Mutating a minibinder against peptidoglycan-associated lipoprotein

The target is peptidoglycan-associated lipoprotein from Buchnera aphidicola.

Target sequence: MKSKKIFKILTLLLPMITTFSCSFPKNKLNSNNVDTFYEQETNKSKQQLTNFSEDNFDETLEKLKKGNTIYFPFNNHQVNSKYAKNLNDLAQFLCHHSNQKIMIEGHTDSRGTNKYNMYLGQKRADSVKLYLESKGVSNQQITTVSYGSSKPVAHGNKENSYSKNRRSVIIYQ

Starting binder sequence: MKKKGPKIKPKDFVEMGDELKDFGKDRAKKEGEDFYNWAKKFTDDEEELKKMKKLREELKKAIEKGKIDEVKEP

This is the structural model for those sequences.
Amino acid sequence: MKSKKIFKILTLLLPMITTFSCSFPKNKLNSNNVDTFYEQETNKSKQQLTNFSEDNFDETLEKLKKGNTIYFPFNNHQVNSKYAKNLNDLAQFLCHHSNQKIMIEGHTDSRGTNKYNMYLGQKRADSVKLYLESKGVSNQQITTVSYGSSKPVAHGNKENSYSKNRRSVIIYQ
Amino acid sequence: MKKKGPKIKPKDFVEMGDELKDFGKDRAKKEGEDFYNWAKKFTDDEEELKKMKKLREELKKAIEKGKIDEVKEP
Repeated sequence: MKSKKIFKILTLLLPMITTFSCSFPKNKLNSNNVDTFYEQETNKSKQQLTNFSEDNFDETLEKLKKGNTIYFPFNNHQVNSKYAKNLNDLAQFLCHHSNQKIMIEGHTDSRGTNKYNMYLGQKRADSVKLYLESKGVSNQQITTVSYGSSKPVAHGNKENSYSKNRRSVIIYQ
Repeated sequence: MKKKGPKIKPKDFVEMGDELKDFGKDRAKKEGEDFYNWAKKFTDDEEELKKMKKLREELKKAIEKGKIDEVKEP
């Protein structure tokens, strides 16, 4: 005869993955000594989300705004892994604040044709959007736009100018 | 609301082929398809769309054979 011990084993094998979607804020799980549901480990990220307040909103937003630009190598639209922490923090913020929207601008340096640069800028913006969506952010919170090479921040024909223009810029709305 | 973007013509698709010449075959195929899927959103002329669909197929063949320079607007 099967015992209730099988049920406990199944509960203990339920892994907590910190990469779960934004829907986790709806789960009011306690990680205290007395469990109200099944035994659940690693609820730190959920508890951090439930402690979000209006004061934390403004402070968090200002910190996020300081890292609002993602840079790219020449003719490349892949988001470098060095931005992962900043983008994960942004994704967590957007998941917790479903009314907060962003626009992601895509930009290029001046090399290549204007139409190719519009495409490349769009791919750069979309790559950042896809990253955030992979972390659970709703597509309703993210708009992308490309400016190609039409809005440079640096002028000149050298790498130190080109590298500043190859970017995606996050605008909070 | 309808988003405005650049008007893309078959000439622009041929010029995209030139941007692909220095890529390896796998990347050139992916970028060519991504450009076509992006560009068709801004092509509202049925005749131009037909030309772009033909150029898309010619570009795919040319990339596989390493002959991107042979893709021309008809």

All structures and changes in binding described here are computed predictions, not measurements.

1. Do p.Asp22Leu and p.Gly24Ser reduce the binder's affinity for the target? Yes, predicted affinity falls sharply. Neither Asp22 in helix 1 nor Gly24 in the following loop has a steady target contact, and the mutant cannot be placed reliably, so contacts do not explain the loss. The starting design remains the parent, the best design so far, on which the next round builds.

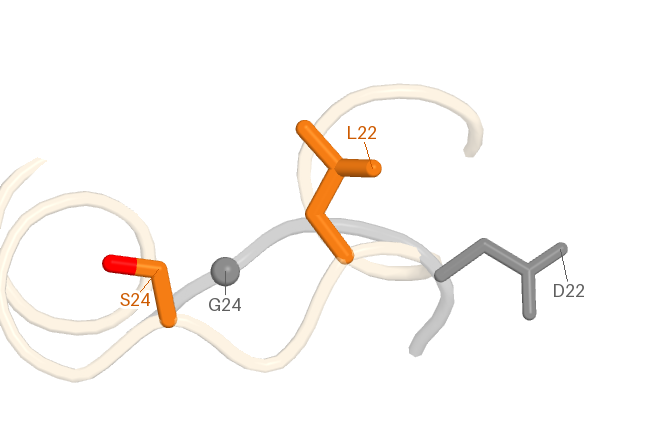
Binder mutations p.Asp22Leu and p.Gly24Ser are overlaid on the parent's pose, with old side chains gray, new ones orange and no target residue (otherwise blue) near enough to draw. Each close-up shows one of several predicted models, with close polar atoms joined by dashes; the text follows the consensus of the predictions, so the two can differ.

2. Are p.Lys30Ser and p.Glu31Gln expected to enhance or reduce affinity? They are expected to reduce it greatly. In the parent's helix 2, Lys30 sits near the like-charged target Lys123, while Glu31 hydrogen-bonds to target His77 and Tyr119. The mutant has no convincing bound arrangement. Disturbing Glu31's bonds may outweigh any relief of repulsion, though the pair cannot be separated here. Both are dropped.

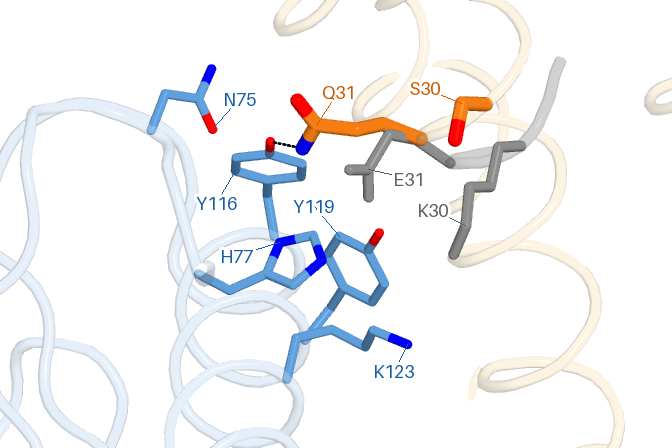
Binder mutations p.Glu31Gln and p.Lys30Ser appear with target Asn75, His77, Tyr116, Tyr119 and Lys123.

3. Could p.Met16Phe and p.Phe23Tyr give the binder a tighter hold? No, the modelled hold is looser. In helix 1, Phe16 lies against target Tyr116 and Tyr119, as methionine does. Loop residue Tyr23 keeps the contact with target Asn75 and adds a hydrogen bond to Tyr116, but binder Asp34 stops packing against target Lys123. The bulkier side chains may shift the fit, and the parent stays.

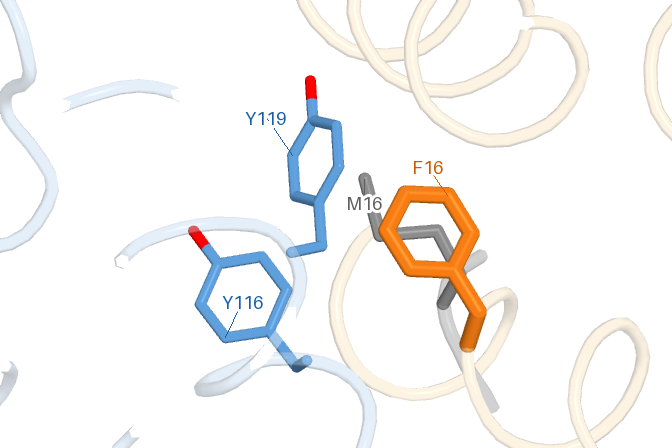
Binder mutation p.Met16Phe appears with target Tyr116 and Tyr119.

4. Do p.Lys7Thr and p.Trp38Leu leave the design binding better or worse than the parent? Far worse, by prediction. The parent's loop residue Lys7 makes a backbone hydrogen bond to target Lys115, and Trp38 in helix 2 rests against target Met118, Tyr119 and Gln122. No reliable pose emerges for the mutant, plausibly because leucine cannot cover the same surface as tryptophan's broad ring. Neither mutation is isolated, and neither is kept.

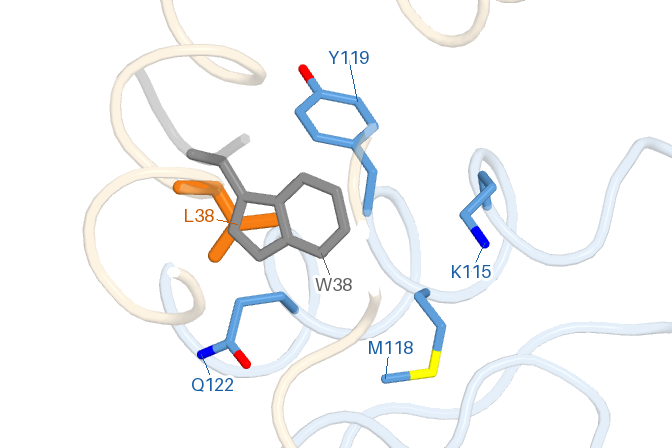
Binder mutation p.Trp38Leu is shown with target Lys115, Met118, Tyr119 and Gln122.

5. Do p.Lys4Glu and p.Gly32Leu lower affinity for the target? No, predicted affinity increases. Neither loop position 4 nor position 32 in helix 2 contacts the target steadily, before or after, but binder Glu31 gains a backbone hydrogen bond to target Tyr119. Leucine may steady the helix better than flexible glycine, or the added negative charge may suit a site bearing lysines. Both mutations enter the parent.

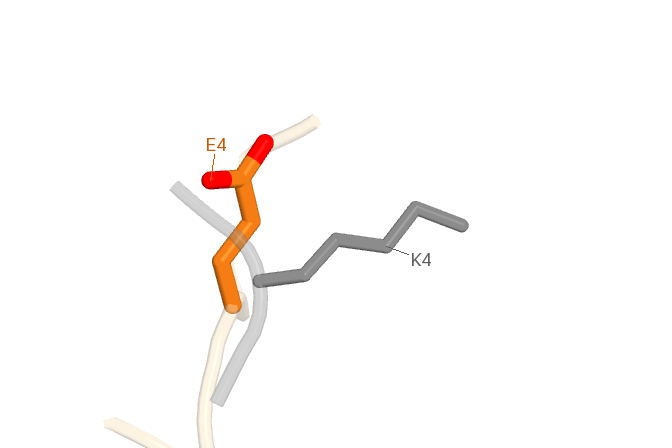
Binder mutation p.Lys4Glu is shown with no target residue in drawing range.

6. Is the pair p.Pro6Glu and p.Glu31Pro expected to be affinity-enhancing or affinity-reducing? It is expected to be strongly reducing. The parent's loop residue Pro6 nestles against target Lys115 and Met118, while Glu31 bonds to target His77 and Tyr119. The mutant's placement is uncertain. Proline at 31 removes the carboxylate and may distort helix 2, although losing Pro6 could also matter. The parent is unchanged.

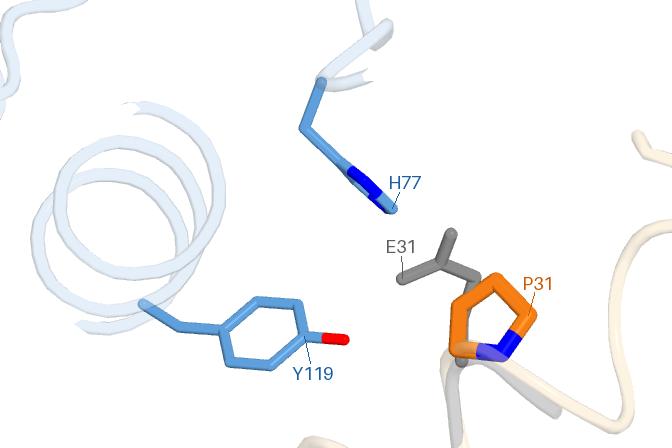
Binder mutation p.Glu31Pro is overlaid on the parent's pose beside target His77 and Tyr119.

7. Could p.Lys7Gln and p.Asp34Trp tighten the binder's hold? No, the computed hold is much looser. Gln7 preserves the loop's backbone bond to target Lys115. In helix 2, Trp34 lies against target His77, Tyr119 and Lys123 but gives up aspartate's salt bridge to Lys123, and binder Arg27 loses its bond to the target Asn75 backbone. Extra packing seems a poor trade for those polar links, and both mutations are dropped.

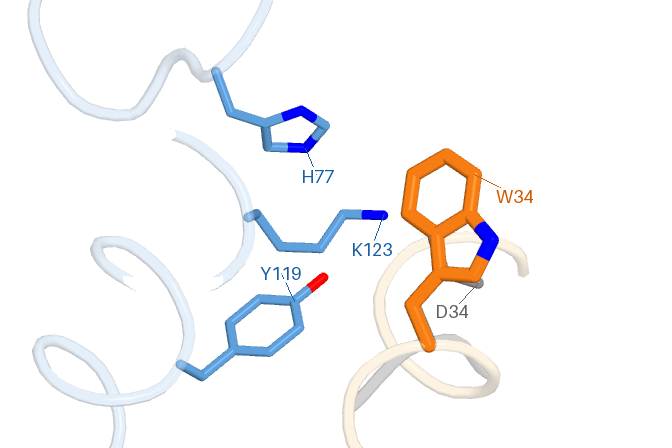
Binder mutation p.Asp34Trp appears with target His77, Tyr119 and Lys123.

8. With p.Pro6Trp and p.Arg27Tyr, is binding better or worse than the parent's? It is predicted to be worse. Loop residue Trp6 meets target Lys115 and Met118, as proline does. In helix 2, Tyr27 only grazes target His77 and lacks arginine's bond to the Asn75 backbone. Binder Glu19 gains a backbone hydrogen bond to target Asn75, while binder Glu31 loses its own to target Tyr119, suggesting a less favorable seating. The parent stays.

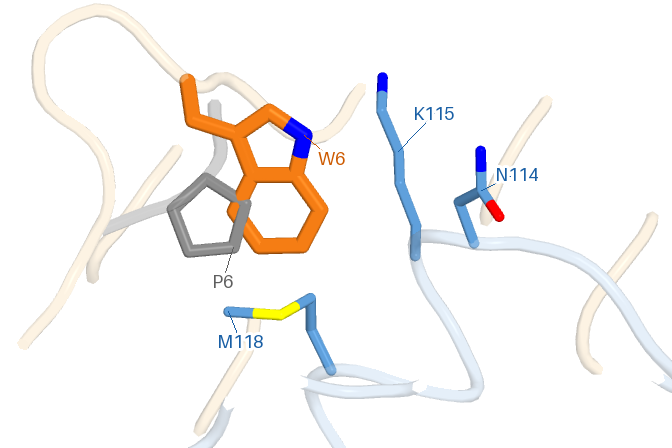
Binder mutation p.Pro6Trp is shown with target Asn114, Lys115 and Met118.

9. Do p.Asp22Leu and p.Arg27Gln reduce the binder's affinity? No, computed affinity rises. In helix 1, Asp22 only brushes target Phe74 and Asn75, whereas Leu22 settles against Phe74. Gln27 gives up the bond to the target Asn75 backbone and just reaches His77. Hydrophobic contact with the aromatic ring may repay that loss, but round 1 shows that Leu22 does not guarantee a gain in every setting. Both mutations are carried forward.

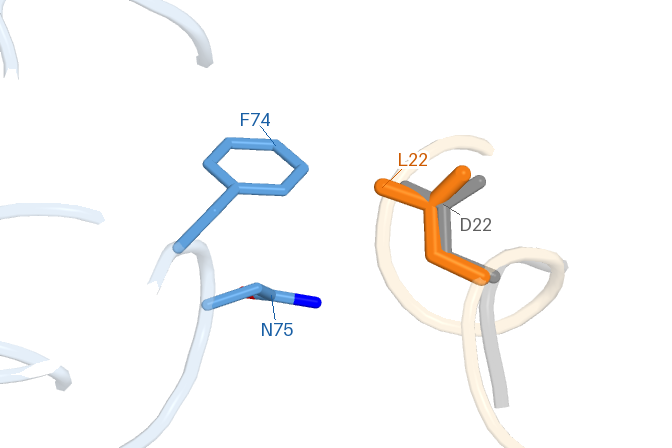
Binder mutation p.Asp22Leu appears with target Phe74 and Asn75.

10. Should p.Ile8Phe and p.Glu31Pro be expected to enhance or reduce affinity? A large reduction is expected. In the parent, loop residue Ile8 leans on target Lys115, and Glu31 engages target His77 and Tyr119. As in round 6, a mutant with Pro31 has no dependable pose. The repeat casts suspicion on proline in this helix, without clearing Phe8. Neither mutation is kept.

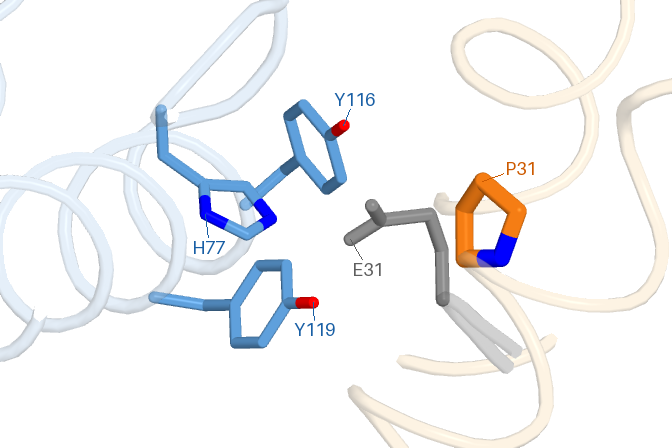
Binder mutation p.Glu31Pro is shown with target His77, Tyr116 and Tyr119.

11. Could p.Gly24Ser and p.Lys61Glu give a tighter hold on the target? No, the predicted hold stays similar. Loop position 24 and position 61 in helix 3 lack steady target contacts in either form. Ser24 is tolerated alongside Leu22 here, so the loss in round 1 seems to depend on the surrounding sequence. The parent is retained.

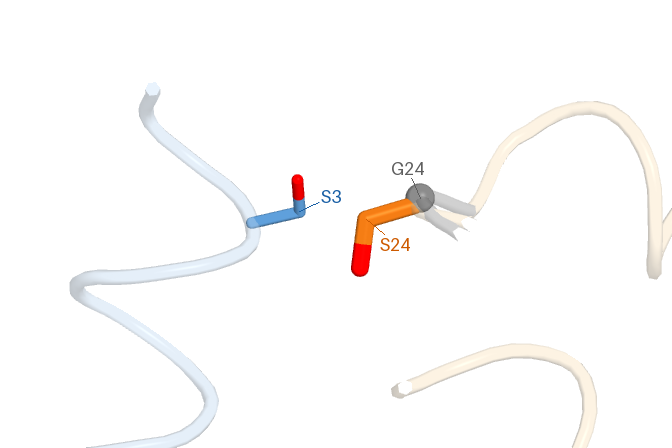
Binder mutation p.Gly24Ser appears with target Ser3, with the parent overlaid on the mutant's pose.

12. Do p.Glu15Thr and p.Glu19Phe leave binding better or worse than the parent's? Much worse, as modelled. In helix 1, Thr15 packs against target Thr113, which glutamate only skims. Phe19 keeps the contact with target Tyr116 and adds Phe74, Gly112 and Asn75, with a backbone hydrogen bond to the last. Binder Leu22 also reaches Asn75. These gains do not explain the result, though removing negative charge near a lysine-bearing surface might. The pair is discarded.

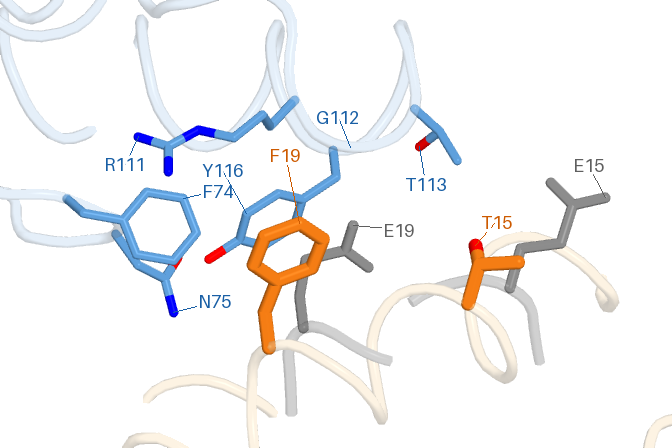
Binder mutations p.Glu19Phe and p.Glu15Thr appear with target Phe74, Asn75, Arg111, Gly112, Thr113 and Tyr116.

13. Do p.Glu31Gln and p.Phe35Met weaken affinity for the target? Yes, predicted affinity drops steeply. In helix 2, Gln31 still hydrogen-bonds to target Tyr119 but loses the backbone bond to it and the link to His77. Met35 touches target Tyr116 as well as Tyr119, binder Met16 gains packing against target Lys115 and Tyr119, and binder Lys30 no longer lies near target Lys123. Together with round 2, this suggests that an amide substitutes poorly for Glu31's carboxylate. The parent stays.

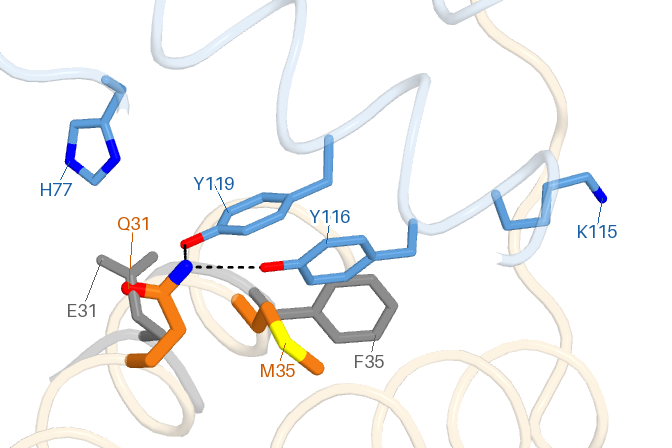
Binder mutations p.Glu31Gln and p.Phe35Met are shown with target His77, Lys115, Tyr116 and Tyr119.

14. Are p.Lys3Glu and p.Asp18Pro expected to be affinity-enhancing or affinity-reducing? They are expected to be enhancing. Neither loop position 3 nor position 18 in helix 1 touches the target steadily, before or after, so contacts offer no explanation. An indirect effect on the binder's shape or charge distribution is possible. Both mutations join the parent.

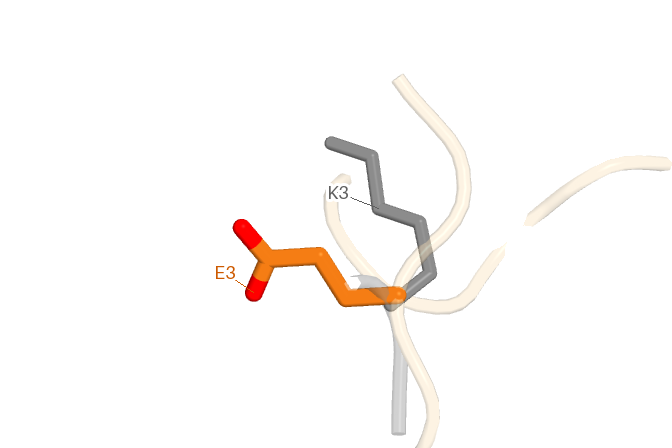
Binder mutation p.Lys3Glu is shown with no target residue close enough to draw.

15. Could p.Lys30Gln and p.Phe35Leu strengthen the binder's hold? No, a far looser hold is predicted. In helix 2, Gln30 removes the like charge near target Lys123 and makes no steady contact. Leu35 still rests against target Tyr119, and binder Met16 gains contact with target Lys115. As may be true in round 13, a nonaromatic side chain perhaps fits Tyr119 less well than phenylalanine, though both rounds that replace Lys30 also fare badly. Neither mutation is kept.

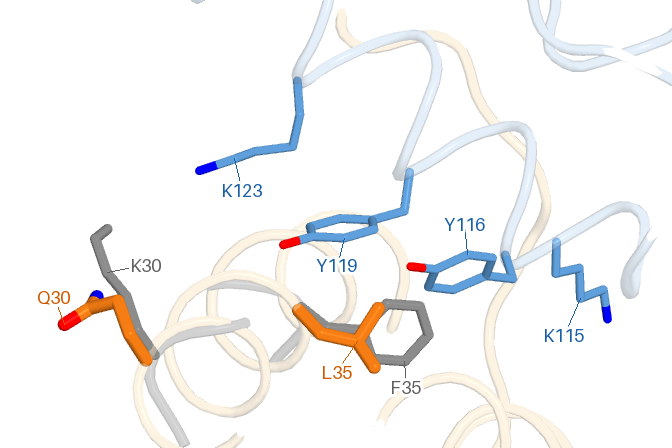
Binder mutations p.Phe35Leu and p.Lys30Gln appear with target Lys115, Tyr116, Tyr119 and Lys123.

The best design overall comes from round 14 and is predicted to bind far better than the start, with a confidently modelled interface. It carries p.Lys3Glu, p.Lys4Glu, p.Asp18Pro, p.Asp22Leu, p.Arg27Gln and p.Gly32Leu.

Final binder sequence: MKEEGPKIKPKDFVEMGPELKLFGKDQAKKELEDFYNWAKKFTDDEEELKKMKKLREELKKAIEKGKIDEVKEP

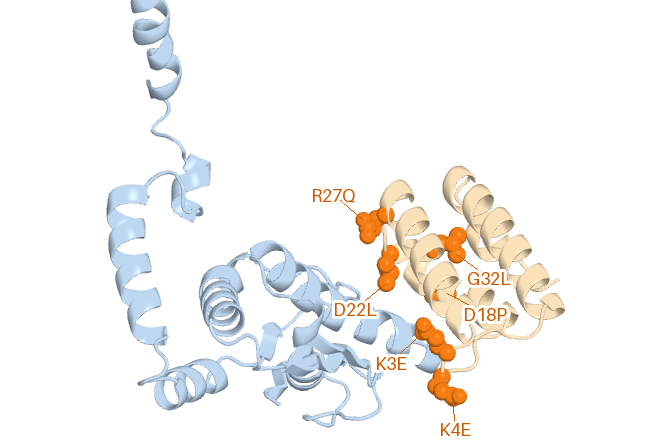
The whole final complex shows the target in pale blue and the binder in pale orange, with side chains that differ from the start as orange spheres.

The predictions favor a binder whose helix 2 pairs acidic and aromatic side chains around target Tyr119: Glu31 bonding to target His77 and Tyr119, Asp34 bridging to target Lys123, Phe35 against Tyr119, and Trp38 across Met118 and Tyr119. Binder Pro6, Ile8, the Lys7 backbone and acidic Asp12 hold target Lys115. Binder Met16 and Glu19 cover target Tyr116, while hydrophobic Leu22 and Phe23 meet target Phe74 and Asn75, respectively.

Because the mutations come in pairs, each preference is an inference. The predictions favor keeping that core while exploring its edges and positions without direct contact. They disfavor glutamine or proline at binder position 31, losing the rings at 35 and 38, and trading the acids at 19 and 34 for bulky aromatics, even when the trade adds contacts.